# Editing a minibinder against ZapA

The target is the cell division protein ZapA from Bacillaceae.

Target sequence: MSGQDKTRATVDIYGQPYKIVGTESTSHIRLVASIVDDKMREISKKNPYLDINKLAVLTAVNIVNEYVKLKEEYEMLEKKLHQKEE

Starting binder sequence: NNENESSEEKIKKSAKKAMKIAAETIKEQGIDVEVEDDSDDPMKILMNVLAQLAKKGPDALIIFIVALTIALIKLKFQ

The predicted pose of the binder on its target:
Amino acid sequence: MSGQDKTRATVDIYGQPYKIVGTESTSHIRLVASIVDDKMREISKKNPYLDINKLAVLTAVNIVNEYVKLKEEYEMLEKKLHQKEE
Amino acid sequence: NNENESSEEKIKKSAKKAMKIAAETIKEQGIDVEVEDDSDDPMKILMNVLAQLAKKGPDALIIFIVALTIALIKLKFQ
Repeated sequence: MSGQDKTRATVDIYGQPYKIVGTESTSHIRLVASIVDDKMREISKKNPYLDINKLAVLTAVNIVNEYVKLKEEYEMLEKKLHQKEE
Repeated sequence: NNENESSEEKIKKSAKKAMKIAAETIKEQGIDVEVEDDSDDPMKILMNVLAQLAKKGPDALIIFIVALTIALIKLKFQ
């Protein structure tokens, strides 16, 4: 357990710098920041009239929706594997 | 019944937990937000958190989104 070492990374998201503090590596934080940036830009292209607040809100909603869908698919696959095991 | 505490209920609990982790993470950066514990709908919880953060400005929203994404990834593989 390494709760004492906080990582600080400055990342660019949607054209602006942010300081992110966490327990993950700087490489991981930068990877996640790039994923968020890509998603924001994707949503902005489909919804060009959104201000930055609404764009961020819609991005968060999309990320959670994708997580829920992916986890549902994972859980269904896991059930099928257990059924075949028998 | 346990078969109906299924993928959907586990996923809702997991998404709620990710939002709590993200809220604790950004509190360490001086951004306070409360995560409602009385709803089973993760989208309602998310919208409430986002509404609080929007009042603080887009920086708080974006920092939260990064923290939330990290938390979601972490919980997916635990």

All structures and binding outcomes described here are predicted by computation, and none is measured in a laboratory.

## 1. L50Y

What does L50Y, in the binder's second helix, do to the starting design?

The mutant is predicted to bind far more weakly. L50 rests against target V57 and A60, whereas tyrosine keeps only V57, and binder L46 loses its contact with target V64. The large, polar-tipped ring probably fits this nonpolar surface poorly. The starting design remains the running best.

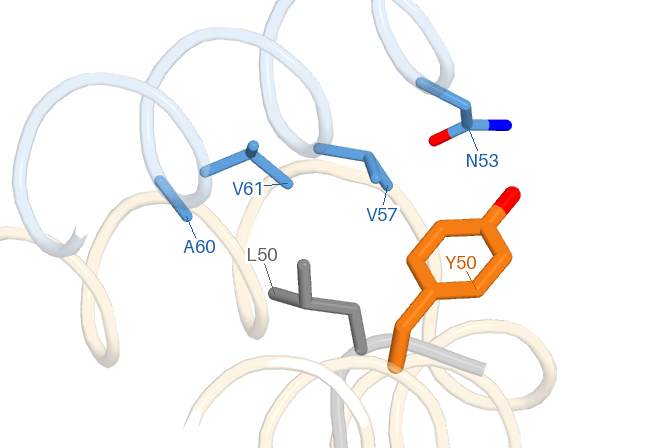
L50Y, with the old side chain in gray, the new one in orange, and target N53, V57, A60 and V61 in blue. In every panel, a dashed line is a polar contact in that particular model; the text follows the consensus of the predictions, so the two can differ.

## 2. L72Q

How does L72Q, which puts a polar amide in the binder's third helix, compare?

It ranks better and becomes the running best. Glutamine lies against target Y67 as leucine does, and new contacts form elsewhere: binder I11 with target E75, binder A15 with target Y67, and binder I73 with target H28. An amide may suit the partly polar tyrosine and let the helices settle more favorably.

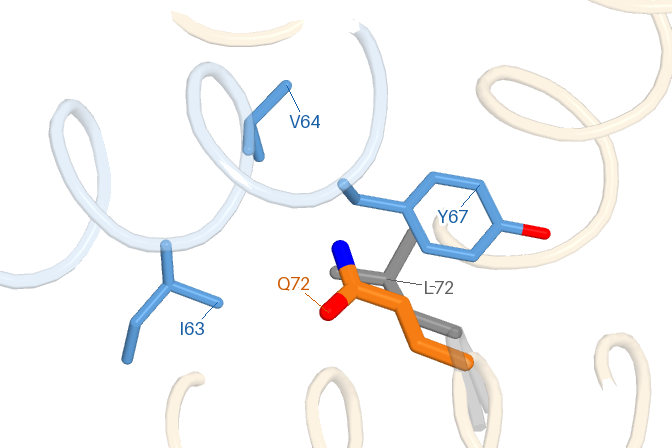
L72Q beside target I63, V64 and Y67.

## 3. L50Y

With L72Q in place, how does L50Y fare in the binder's second helix?

Predicted affinity is far lower, and the edit is dropped. Tyrosine again keeps target V57 and loses A60, and this time binder L61 also loses target V57. The same result in both backgrounds suggests that the ring itself crowds this spot and disturbs its neighbors.

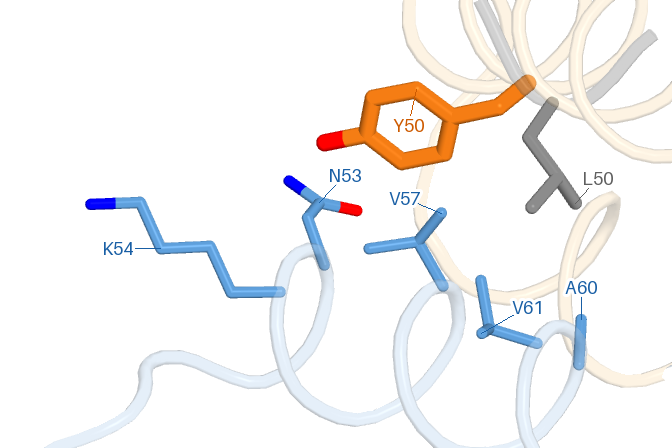
L50Y near target N53, K54, V57, A60 and V61.

## 4. K76M

What happens when K76M removes a charge near the end of the binder's third helix?

The edit is predicted to stabilize the complex, so the running best is now L72Q+K76M. Lysine touches target L70, while methionine lies across Y67, L70 and K71. A nonpolar side chain probably covers this patch better, and it avoids placing a positive charge near target K71.

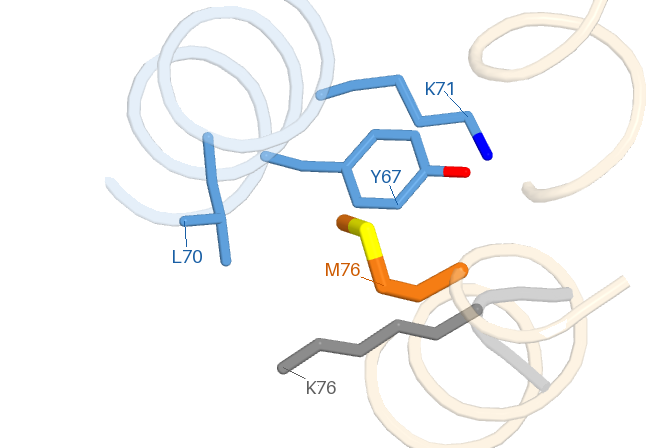
K76M with target Y67, L70 and K71.

## 5. I65F

What comes of I65F, an aromatic replacement in the binder's third helix?

This mutant ranks far worse, and I65 stays. Phenylalanine meets the same target residues as isoleucine, namely V36, A56, T59 and A60. However, binder I62 loses target I52, and binder I11 loses target E75. The ring may be too bulky for this hollow, shifting the binder even though the local partners are unchanged.

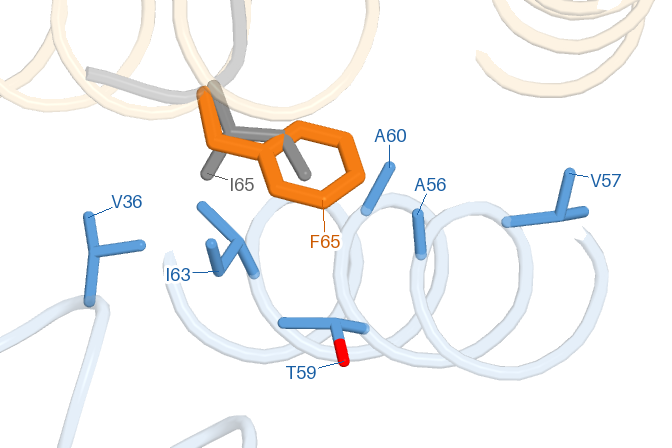
I65F among target V36, A56, T59 and A60.

## 6. I70L

Does moving a side-chain branch matter, as I70L does in the binder's third helix?

Predicted affinity is about the same, so I70 is retained. Leucine keeps target E24 and V32 and adds I29, while binder V66 gains target V36. Either nonpolar shape seems adequate here, and extra contacts need not improve a design.

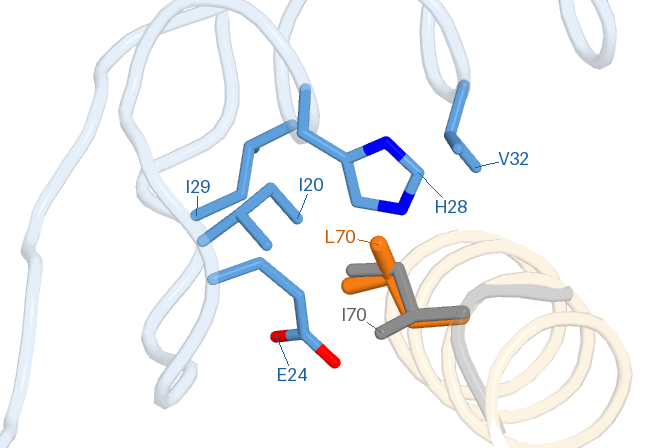
I70L near target E24, H28, I29 and V32.

## 7. K10R

How does the design respond to K10R, which keeps a positive charge in the binder's first helix?

It ranks level with the running best, which stands. Lysine only grazes target E75, whereas arginine forms a salt bridge with it. Charge pairs at the edge of an interface compete with water, which may explain why this one brings no clear benefit.

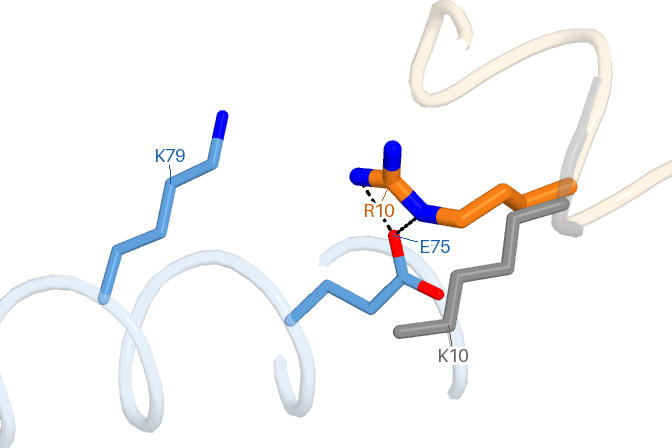
K10R beside target E75 and K79.

## 8. E3S

What is the effect of E3S, which removes a negative charge at the start of the binder's first helix?

Predicted binding is essentially unchanged, and the edit is left out. Neither glutamate nor serine makes a lasting contact with the target, so the position probably lies outside the interface. Binder S7 gains a hydrogen bond to target K79, without a clear effect.

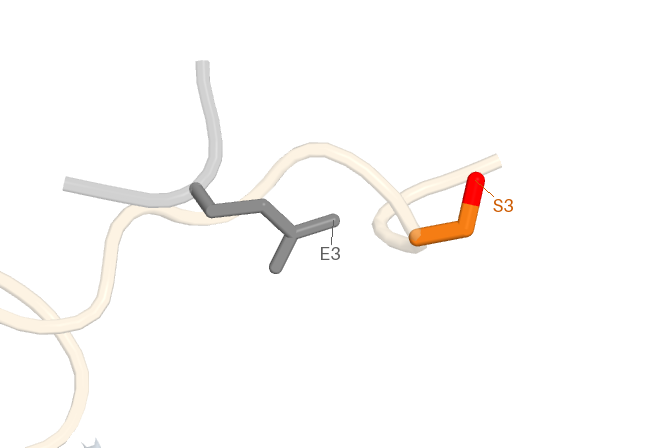
E3S, with the old binder laid onto the new pose and no target residue near enough to draw.

## 9. I63L

Where does I63L, a change of shape in the binder's third helix, leave the design?

The mutant ranks about the same and is set aside. Isoleucine touches target Y18 and I20, but leucine keeps only Y18. Binder D59 gains a hydrogen bond to target Y18, while binder Q29 loses its bond to the target V21 backbone and binder I62 loses target I52. These changes may offset each other.

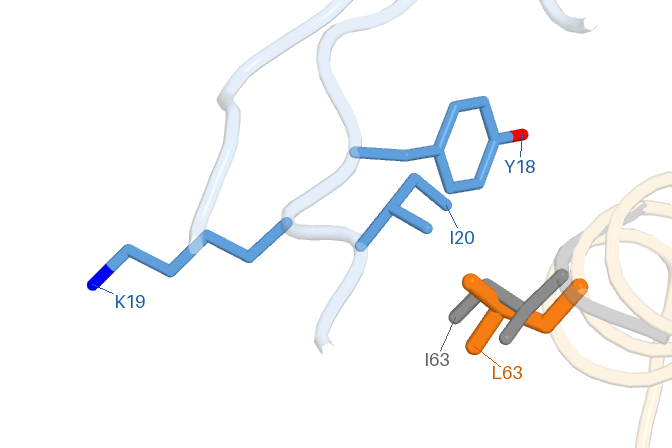
I63L alongside target Y18, K19 and I20.

## 10. I73A

What if I73A trims a side chain in the binder's third helix to a methyl group?

Predicted affinity hardly moves, and the running best keeps I73. Alanine gives up the contact with target H28. Elsewhere, binder S7 gains a hydrogen bond to target K79, and binder I62 loses target I52. The H28 contact appears to contribute little, so it is unlikely to explain the gain from L72Q.

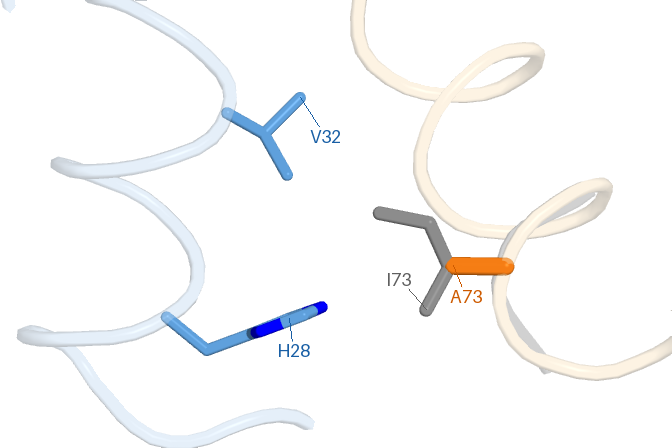
I73A near target H28 and V32.

## 11. I65Q

How does the binder's third helix take the polar edit I65Q?

The mutant ranks far worse and is discarded. Isoleucine nestles among target V36, A56, T59 and A60, but the glutamine mutant cannot be placed reliably on the target, so its contacts are unknown. A likely cause is the cost of burying an amide in a mostly nonpolar hollow.

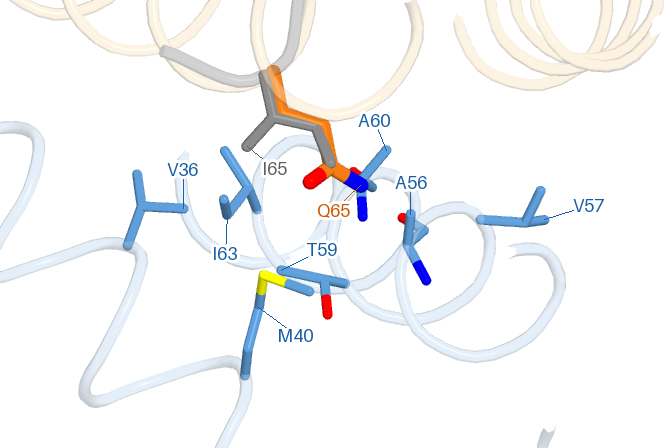
I65Q laid onto the earlier design's pose, with target V36, M40, A56, T59 and A60.

## 12. K10L

What follows when K10L makes a position in the binder's first helix nonpolar?

The complex is predicted to be about as stable as before, so K10 stays. Leucine leans against target E75, which lysine only brushes. Since lysine, arginine and leucine all rank alike, neither charge nor closer contact seems important here.

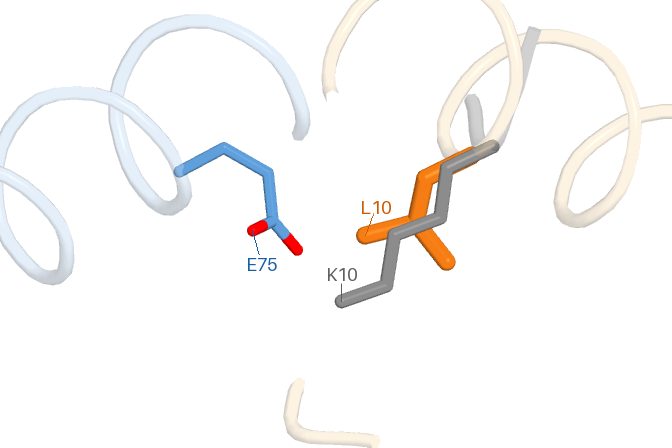
K10L beside target E75.

## 13. D59M

How does D59M, early in the binder's third helix, affect the prediction?

It leaves the ranking about where it is and is not carried forward. Aspartate and methionine both lie against target Y18. Methionine often pairs well with aromatic rings, but it reaches no new partner here, which may limit what it can add.

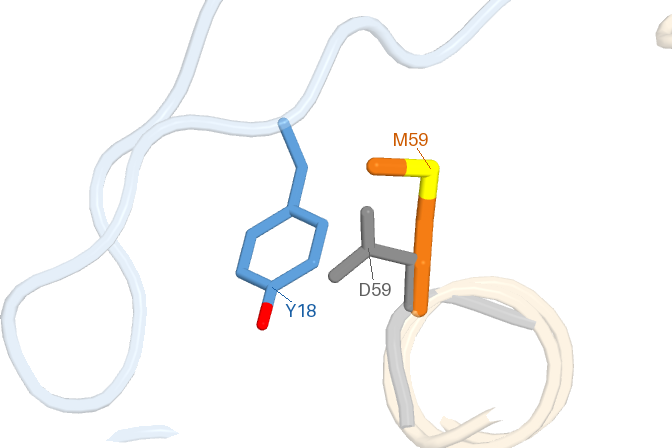
D59M next to target Y18.

## 14. I73T

What does I73T do by placing a small hydroxyl side chain in the binder's third helix?

The mutant is predicted to bind about as tightly, and the running best stands. Threonine only skims target H28, which isoleucine contacts more fully. Binder K10 takes over from binder I11 in touching target E75, and the binder F77 backbone gains a hydrogen bond to target Y74. As with alanine, position 73 seems not to need a large nonpolar group.

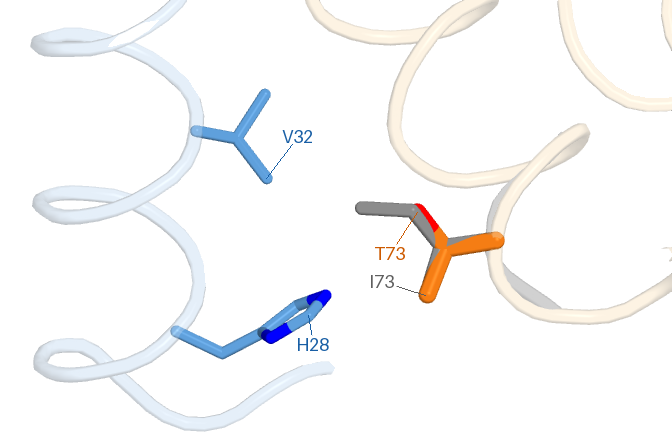
I73T with target H28 and V32.

## 15. D59Q

How does D59Q, exchanging an acid for a longer amide in the binder's third helix, compare?

There is no clear change in predicted affinity, so D59 remains. Glutamine preserves the contact with target Y18. Acidic, nonpolar and neutral polar residues all behave similarly here, suggesting that this contact demands no particular chemistry.

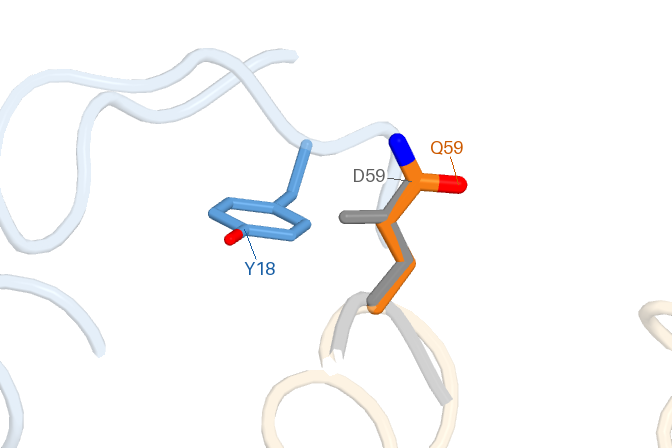
D59Q beside target Y18.

## 16. M76L

What happens when M76L introduces a branched side chain near the end of the binder's third helix?

The two designs rank about equally, and methionine is kept. Leucine covers the same target Y67, L70 and K71, and its backbone adds a hydrogen bond to K71. The binder F77 backbone also bonds to target Y74, while binder I11 loses target E75. The advantage over lysine thus seems to come from nonpolar character more than from methionine's shape.

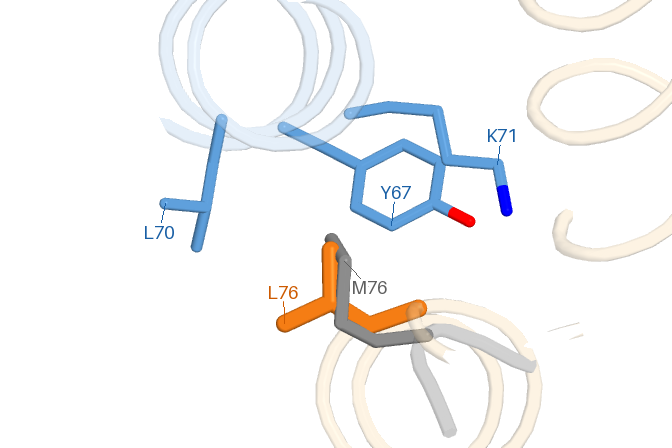
M76L against target Y67, L70 and K71.

## 17. Q72N

Does length matter when Q72N shortens the amide in the binder's third helix?

Predicted binding is comparable, and Q72 stays. Asparagine touches target Y67 just as glutamine does. This fits the idea that polarity, more than exact reach, distinguishes glutamine from the original leucine.

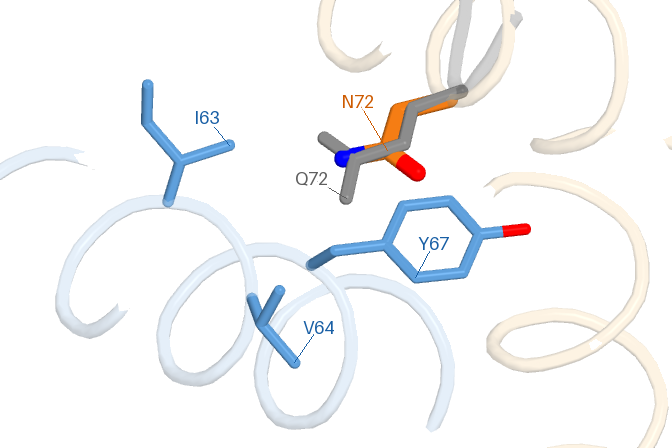
Q72N near target I63, V64 and Y67.

## 18. Q29Y

How does Q29Y, which adds an aromatic ring to the binder's first helix, fare?

It ranks on a par with the running best and is not adopted. Glutamine hydrogen-bonds to the backbone of target K19 and V21 and rests against I20 and V21, whereas tyrosine keeps only the V21 bond. Binder D59 gains a hydrogen bond to target Y18, while binder I62 and I63 lose target I52 and I20, respectively. The contacts do not explain why these losses cost so little.

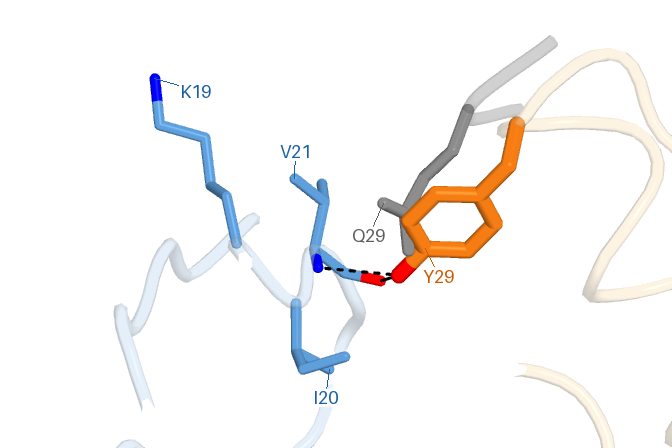
Q29Y alongside target K19, I20 and V21.

## The resulting design and ZapA's preferences

The best design overall is L72Q+K76M, which ranks far better than the start and has a confidently predicted interface.

Final binder sequence: NNENESSEEKIKKSAKKAMKIAAETIKEQGIDVEVEDDSDDPMKILMNVLAQLAKKGPDALIIFIVALTIAQIKLMFQ

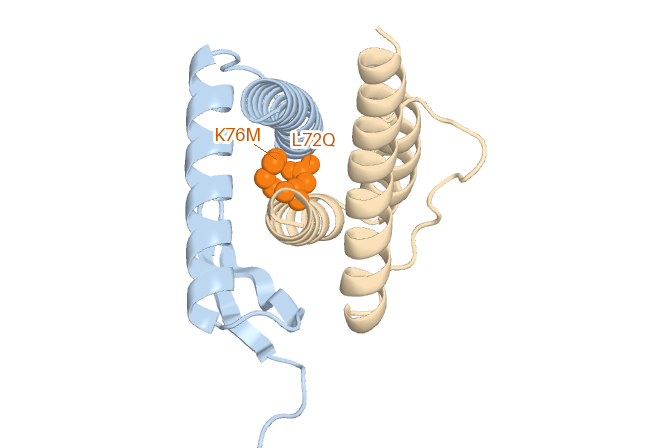
The whole final complex, with the target in pale blue, the binder in pale orange, and the side chains changed by L72Q+K76M as orange spheres.

The predictions favor a binder with a closely fitted aliphatic core. In the modelled complex, binder L46, L50, L61 and I65 cover the target helix around A56, V57 and A60, while binder I62, I63 and V66 extend the nonpolar face to the strand bearing target Y18 and I20. Of the positions edited, 50 and 65 are the most sensitive, favoring leucine and isoleucine respectively. Tyrosine at 50 and phenylalanine or glutamine at 65 are the choices to avoid, as each is predicted to weaken binding greatly.

Around target Y67, the predictions favor an amide at binder position 72, either glutamine or asparagine, and a nonpolar side chain at 76, either methionine or leucine. Binder E28 and K74 form modelled salt bridges with target K6 and E24, though no mutant tests their value. Binder positions 3, 10, 29, 59, 63, 70 and 73 tolerate the replacements tried without clear gain, so an added contact or salt bridge there is not by itself a reason to expect tighter binding.